# Mutating a helical minibinder against a clostridial DUF1540 protein

One loop glutamate stood out on the target, a DUF1540 domain-containing protein from Clostridia: in the starting model, it formed salt bridges with both an arginine and a lysine of the 67-residue minibinder.

Target sequence: MTILKCSATKCLYNENELCSRGDIEITGDNAHRADETNCGSFRDRATAGMTNSKAHHCGCEKINIDCKAQECTYNDQRKCTASAIDVVGCSTDGCNETKCNTFSCKC

Starting binder: SRRRFRRYVMRILRRLRRRLEKRKSARARRLLRIVSSLRYMVKKDPTEEVLIRALIIAIIIRRIIMQ

Co-folded model of the target and the binder:
Amino acid sequence: MTILKCSATKCLYNENELCSRGDIEITGDNAHRADETNCGSFRDRATAGMTNSKAHHCGCEKINIDCKAQECTYNDQRKCTASAIDVVGCSTDGCNETKCNTFSCKC
Amino acid sequence: SRRRFRRYVMRILRRLRRRLEKRKSARARRLLRIVSSLRYMVKKDPTEEVLIRALIIAIIIRRIIMQ
Repeated sequence: MTILKCSATKCLYNENELCSRGDIEITGDNAHRADETNCGSFRDRATAGMTNSKAHHCGCEKINIDCKAQECTYNDQRKCTASAIDVVGCSTDGCNETKCNTFSCKC
Repeated sequence: SRRRFRRYVMRILRRLRRRLEKRKSARARRLLRIVSSLRYMVKKDPTEEVLIRALIIAIIIRRIIMQ
């Protein structure tokens, strides 16, 4: 379990910079830099309001992270071993890009 | 390979983003939105078609900002 802080306020699951999901997926197979990673669980709040998607309300500071960024020093068999991570969103209008800002390359 | 091509495209887009972030013009903001959209697509679904389209647009944007 890893403490998550998330600044991707456009995400449906973002609640006061915490994630309402009990688990997330970080993508970035073959990533060598943090900006090549992505939160695969991201859902744009604006478009989600046009569906019956339900938000998970776990209120968790600690979540389970399934991480495909296998080049990361914290990645152990697709699980994050960092005690805390920071997921950063994009502030530009119309940008849904996310990244794991804690990513550290074994490279 | 597609993984190496993806990393190359992401590197170009990263450099363009850095250059555009330094500028304060309305044109730079519009181009930055385009670059951000390309980065999102490349990170989400890096098919060969997406990568080629992103590279072409990135080259066009680079030409615009180097004038």

That glutamate was Glu97. The binder's first helix ran along target residues Asp29 to Glu36, while its second spanned from the target's Asp93 to Thr98 stretch across to Asp35. All structures and outcomes were computed rather than measured, with each effect judged by comparing predicted interfaces.

## Trial 1: R14Q and R39Q

Together, R14Q and R39Q were predicted to weaken binding. Binder Arg14 had lain against the like-charged target Arg33, while binder Arg39 had formed salt bridges with target Asp35 and Glu97. The variant could not be placed reliably, and neither mutation was kept.

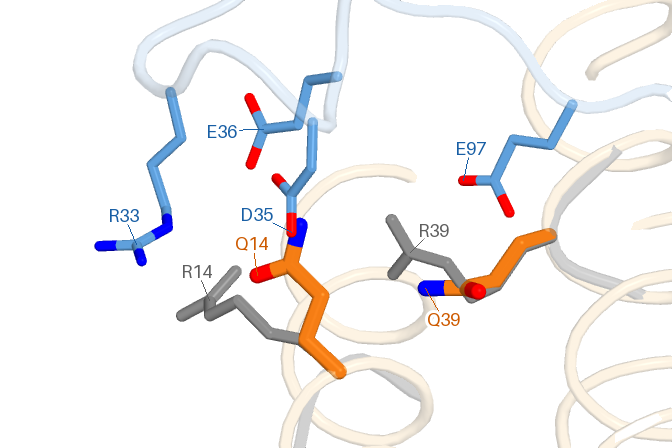
R14Q and R39Q overlaid on the earlier pose, with old side chains gray, new ones orange, and target Arg33, Asp35, Glu36 and Glu97 blue. Dashes in these pictures mark polar contacts in a single prediction; only those that persist from model to model count as bonds in the text.

## Trial 2: L32P and R33K

Predicted affinity was essentially unchanged by L32P and R33K, in the second helix. Proline lost leucine's marginal contact with target Thr92. Lysine touched Thr92 and hydrogen-bonded to the backbone of target Asp93, where arginine had rested. The starting design stayed.

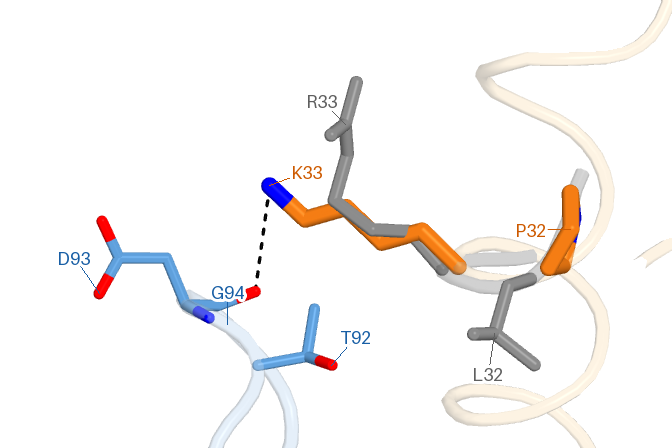
L32P and R33K beside target Thr92, Asp93 and Gly94.

## Trial 3: R17P and L32I

With R17P and L32I, predicted affinity decreased. The original residues had only grazed target Glu97 and Thr92, respectively, yet the variant had no dependable pose. Proline may have disrupted the first helix, though the pair did not isolate it.

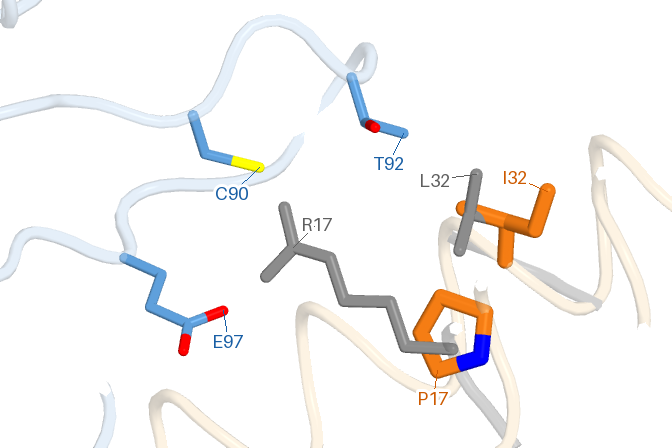
R17P and L32I overlaid on the earlier pose, near target Cys90, Thr92 and Glu97.

## Trial 4: R6F

R6F was predicted to strengthen binding greatly. In the first helix, arginine had hydrogen-bonded to the backbone of target Glu36; phenylalanine instead lay against both Asn30 and Glu36, suggesting that this patch suited a flat, nonpolar cover. Binder Arg14 gained a salt bridge to target Asp35, while binder Arg3 lost one to Asp29. R6F was carried forward.

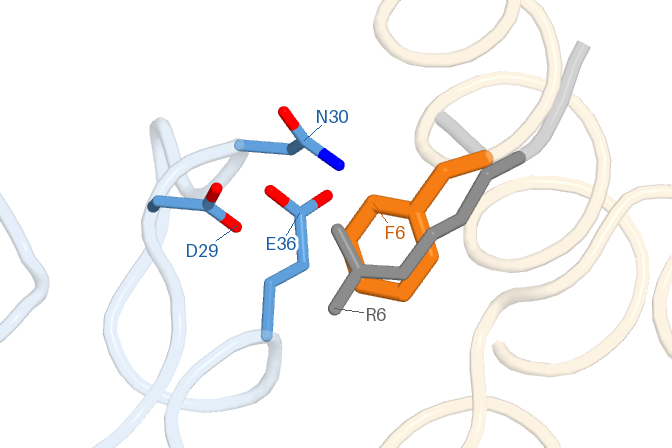
R6F beside target Asp29, Asn30 and Glu36.

## Trial 5: M10L and S36H

Adding M10L and S36H increased predicted affinity. Leucine preserved methionine's contact with target Glu36. On the second helix, histidine kept serine's contact with target Cys95 and added a hydrogen bond to Glu97. Its longer reach plausibly helped, but neither mutation was tested alone. Both were kept.

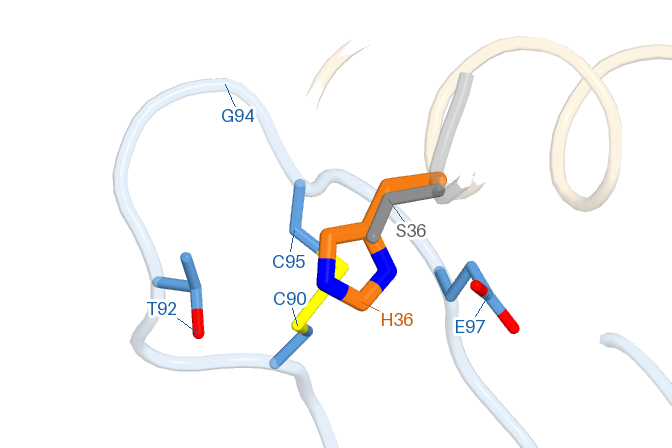
S36H among target Thr92, Cys95 and Glu97.

## Trial 6: R39H

R39H sharply decreased predicted affinity. Arginine had paired with target Asp35 and Glu97 and hydrogen-bonded to the Asp35 backbone; the variant's placement was uncertain. Histidine, shorter and mostly neutral, probably could not link the two acids.

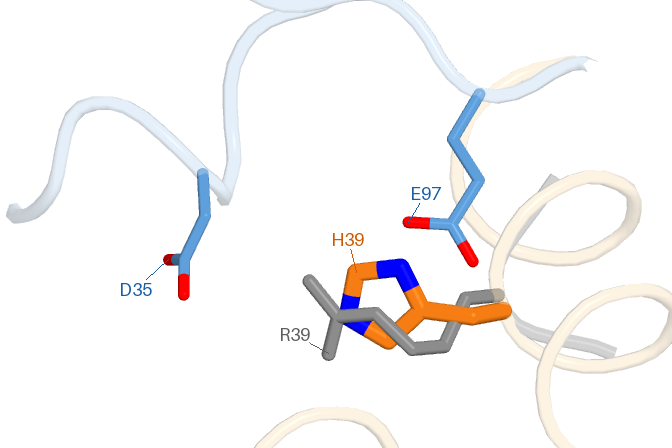
R39H with target Asp35 and Glu97.

## Trial 7: K43R

K43R, in the second helix, was predicted to weaken binding severely. Lysine had hydrogen-bonded to the backbones of target Asp35, Thr37 and Thr98 and formed a salt bridge with Glu97. Arginine retained the charge but yielded no trustworthy pose, perhaps because its broad guanidinium group did not fit a site suited to a compact ammonium group.

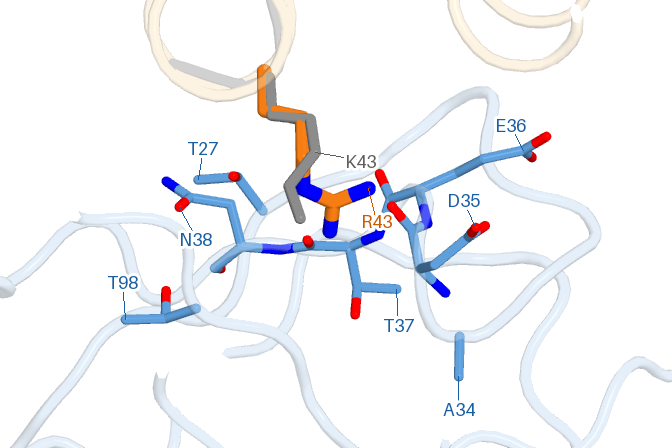
K43R overlaid on the earlier pose, among target Asp35, Glu36, Thr37, Asn38 and Thr98.

## Trial 8: R3A

Predicted affinity increased with R3A, near the start of the first helix. Both arginine and alanine rested against target Asn30, so the contacts did not explain the gain. R3A joined R6F, M10L and S36H in the best design so far.

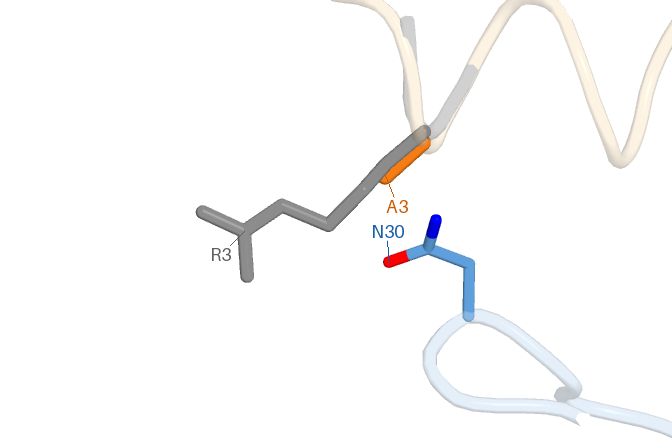
R3A beside target Asn30.

## Trial 9: R7T and H36R

Combining R7T and H36R caused a large decrease in predicted affinity. Binder Arg7 had hydrogen-bonded to target His32 and the Asn30 backbone, and binder His36 to target Glu97. With both helices altered and no reliable pose, the loss could not be assigned to either.

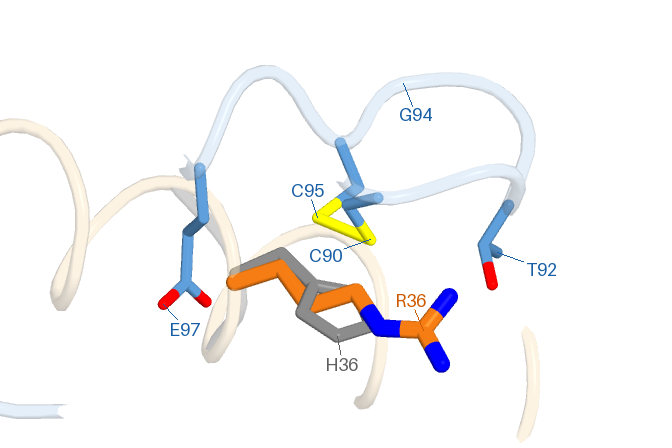
H36R overlaid on the earlier pose, near target Thr92, Cys95 and Glu97.

## Trial 10: K24S and R33S

K24S and R33S left predicted affinity about level and were not kept. Binder Lys24, in a loop, had made no lasting target contact, and binder Arg33 had only brushed target Asp93. Neither serine engaged the target steadily.

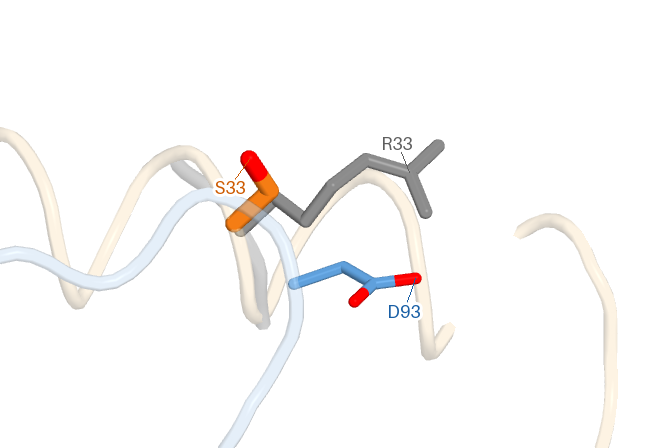
R33S near target Asp93.

## Trial 11: A3R and F6W

The pair A3R and F6W was predicted to weaken binding. Arginine added a hydrogen bond to target Asn30, and tryptophan extended the ring's contacts to Ala31, but binder Arg14 lost its salt bridge to target Asp35. The added bulk may have shifted the helix, although undoing R3A could itself have accounted for the decrease.

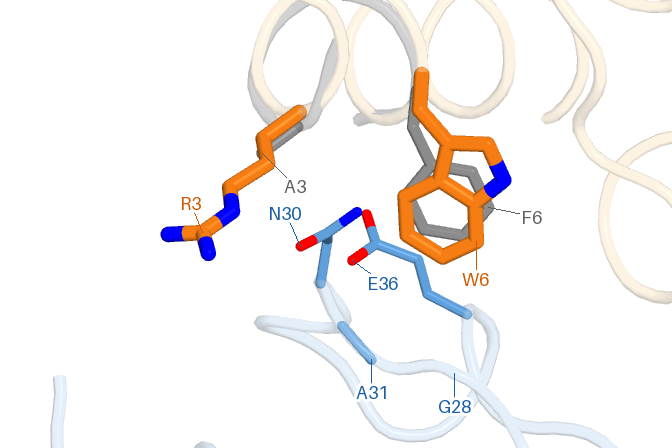
A3R and F6W beside target Asn30, Ala31 and Glu36.

## Trial 12: R7T

On its own, R7T decreased predicted affinity. Arginine's hydrogen bonds gave way to faint contacts with target Asn30, His32 and Glu36, and binder Arg14 again lost its bridge to Asp35. Threonine was probably too short to hold this target loop.

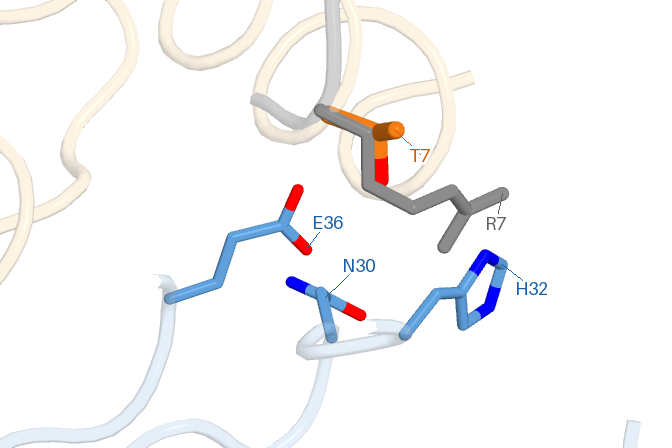
R7T with target Asn30, His32 and Glu36.

## Trial 13: A3L and R7Y

A3L with R7Y was predicted to weaken binding greatly. Leucine still touched target Asn30, while tyrosine traded arginine's hydrogen bonds for new ones to the backbones of target Asp29 and Ala31. Contacts appeared elsewhere, but binder Phe6 lost its packing and binder His36 its bond to target Glu97. The new interactions seemed to displace more valuable ones.

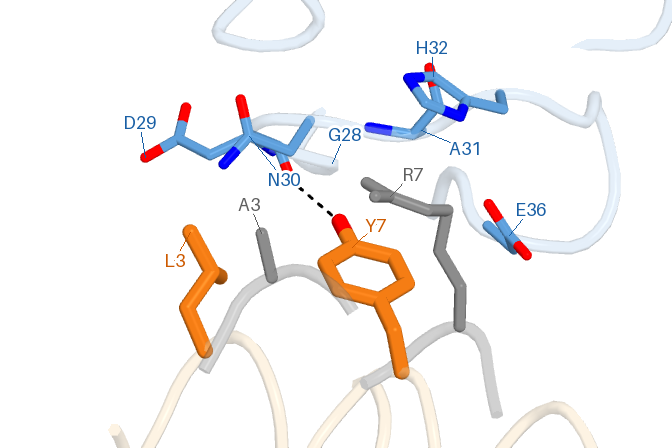
A3L and R7Y along target Asp29, Asn30, Ala31, His32 and Glu36.

## Trial 14: R14W and R39G

Predicted affinity decreased steeply with R14W and R39G. Binder Arg14 had formed salt bridges with target Asp35 and Glu36, and binder Arg39 with Asp35 and Glu97. No credible pose emerged, plausibly because the acidic cluster lost two partners, though glycine may also have loosened the second helix.

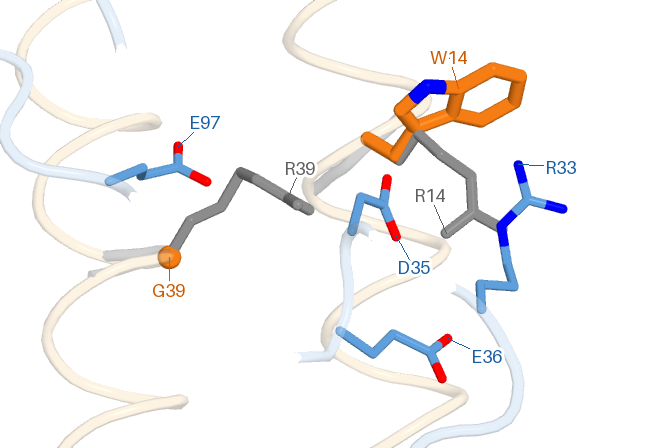
R14W and R39G overlaid on the earlier pose, near target Arg33, Asp35, Glu36 and Glu97.

## Trial 15: R39M

R39M was predicted to weaken binding substantially. Methionine offered much of arginine's length but no charge for target Asp35 and Glu97, and the variant could not be positioned with confidence. A long side chain alone appeared insufficient.

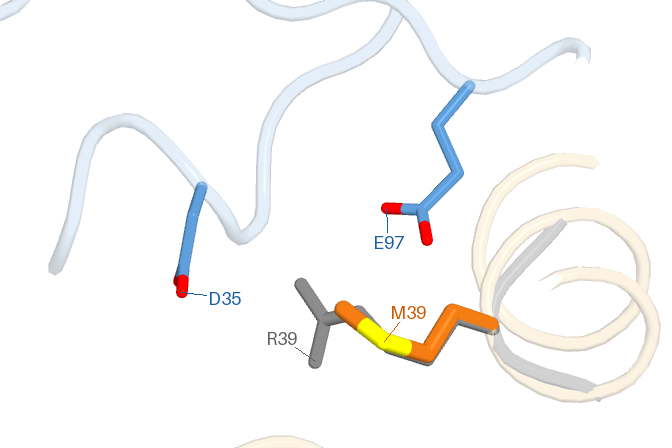
R39M overlaid on the earlier pose, beside target Asp35 and Glu97.

## Trial 16: R33S

R33S alone made no appreciable difference to predicted affinity and was not retained. As in trial 10, only a glancing contact with target Asp93 disappeared, consistent with a position at the rim of the interface.

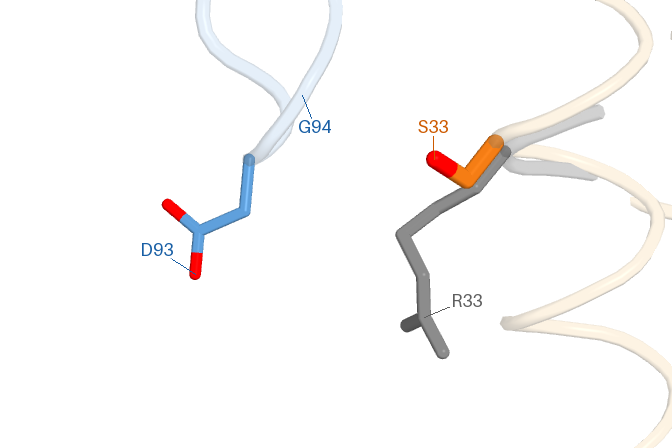
R33S near target Asp93 and Gly94.

## Trial 17: F6E

F6E decreased predicted affinity. Glutamate hydrogen-bonded to target Asn30 but lost the ring's packing against Asn30 and Glu36. Binder Arg7 also lost its hydrogen bonds, and binder Arg14 its bridge to target Asp35. Repulsion from the nearby target acids may have contributed.

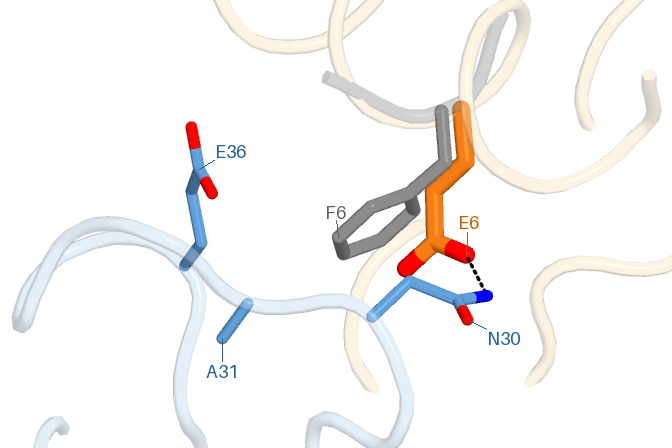
F6E beside target Asn30, Ala31 and Glu36.

## Trial 18: R39Q

R39Q by itself was predicted to weaken binding greatly. Glutamine can donate hydrogen bonds but cannot replace arginine's salt bridges to target Asp35 and Glu97. Like every other replacement here, it left the pose unresolved, suggesting a need for both charge and reach.

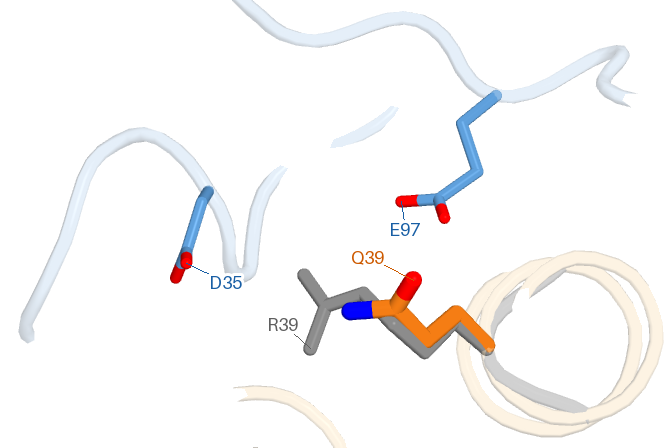
R39Q overlaid on the earlier pose, with target Asp35 and Glu97.

## The design with R3A, R6F, M10L and S36H

The best design overall carried these four mutations. It had a confidently modelled interface and was predicted to bind far more strongly than the starting design.

Final binder: SRARFFRYVLRILRRLRRRLEKRKSARARRLLRIVHSLRYMVKKDPTEEVLIRALIIAIIIRRIIMQ

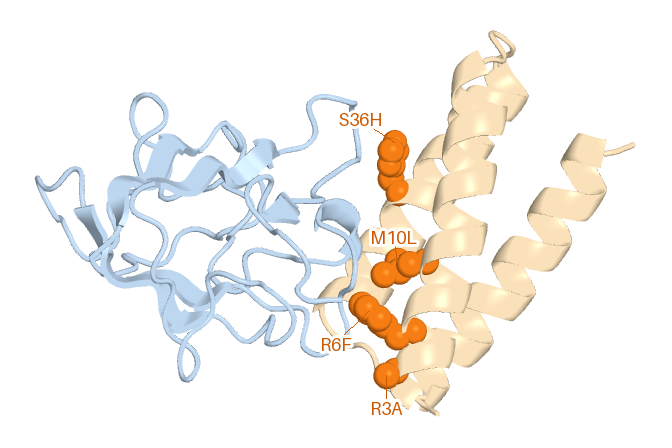
The final complex, with the target pale blue, the binder pale orange and the mutated side chains as orange spheres.

The predictions favored a binder that met the target's Asp35, Glu36 and Glu97 with well-placed positive charges. On the second helix, that meant arginine at 39 to span two acids and lysine at 43 to fit among backbone carbonyls. Binder His36 and Tyr40 covered target Cys95 to Glu97, although His36 was never tested alone and Tyr40 was never varied.

On the first helix, the predictions favored a small alanine at 3, phenylalanine at 6 against target Asn30 and Glu36, and arginine at 7 to hydrogen-bond with the Asn30 to His32 loop. Binder Leu10 touched target Glu36, and binder Arg14 and Arg17 paired with target Asp35, but their separate contributions remained unknown. Binder positions 24 and 33 tolerated the changes tried.

The predictions disfavored replacing binder Arg39 or Arg7, exchanging Lys43 even for arginine, and placing an acid at position 6. Bulkier combinations on the first helix also lowered predicted affinity, with their new contacts coming at the expense of existing ones.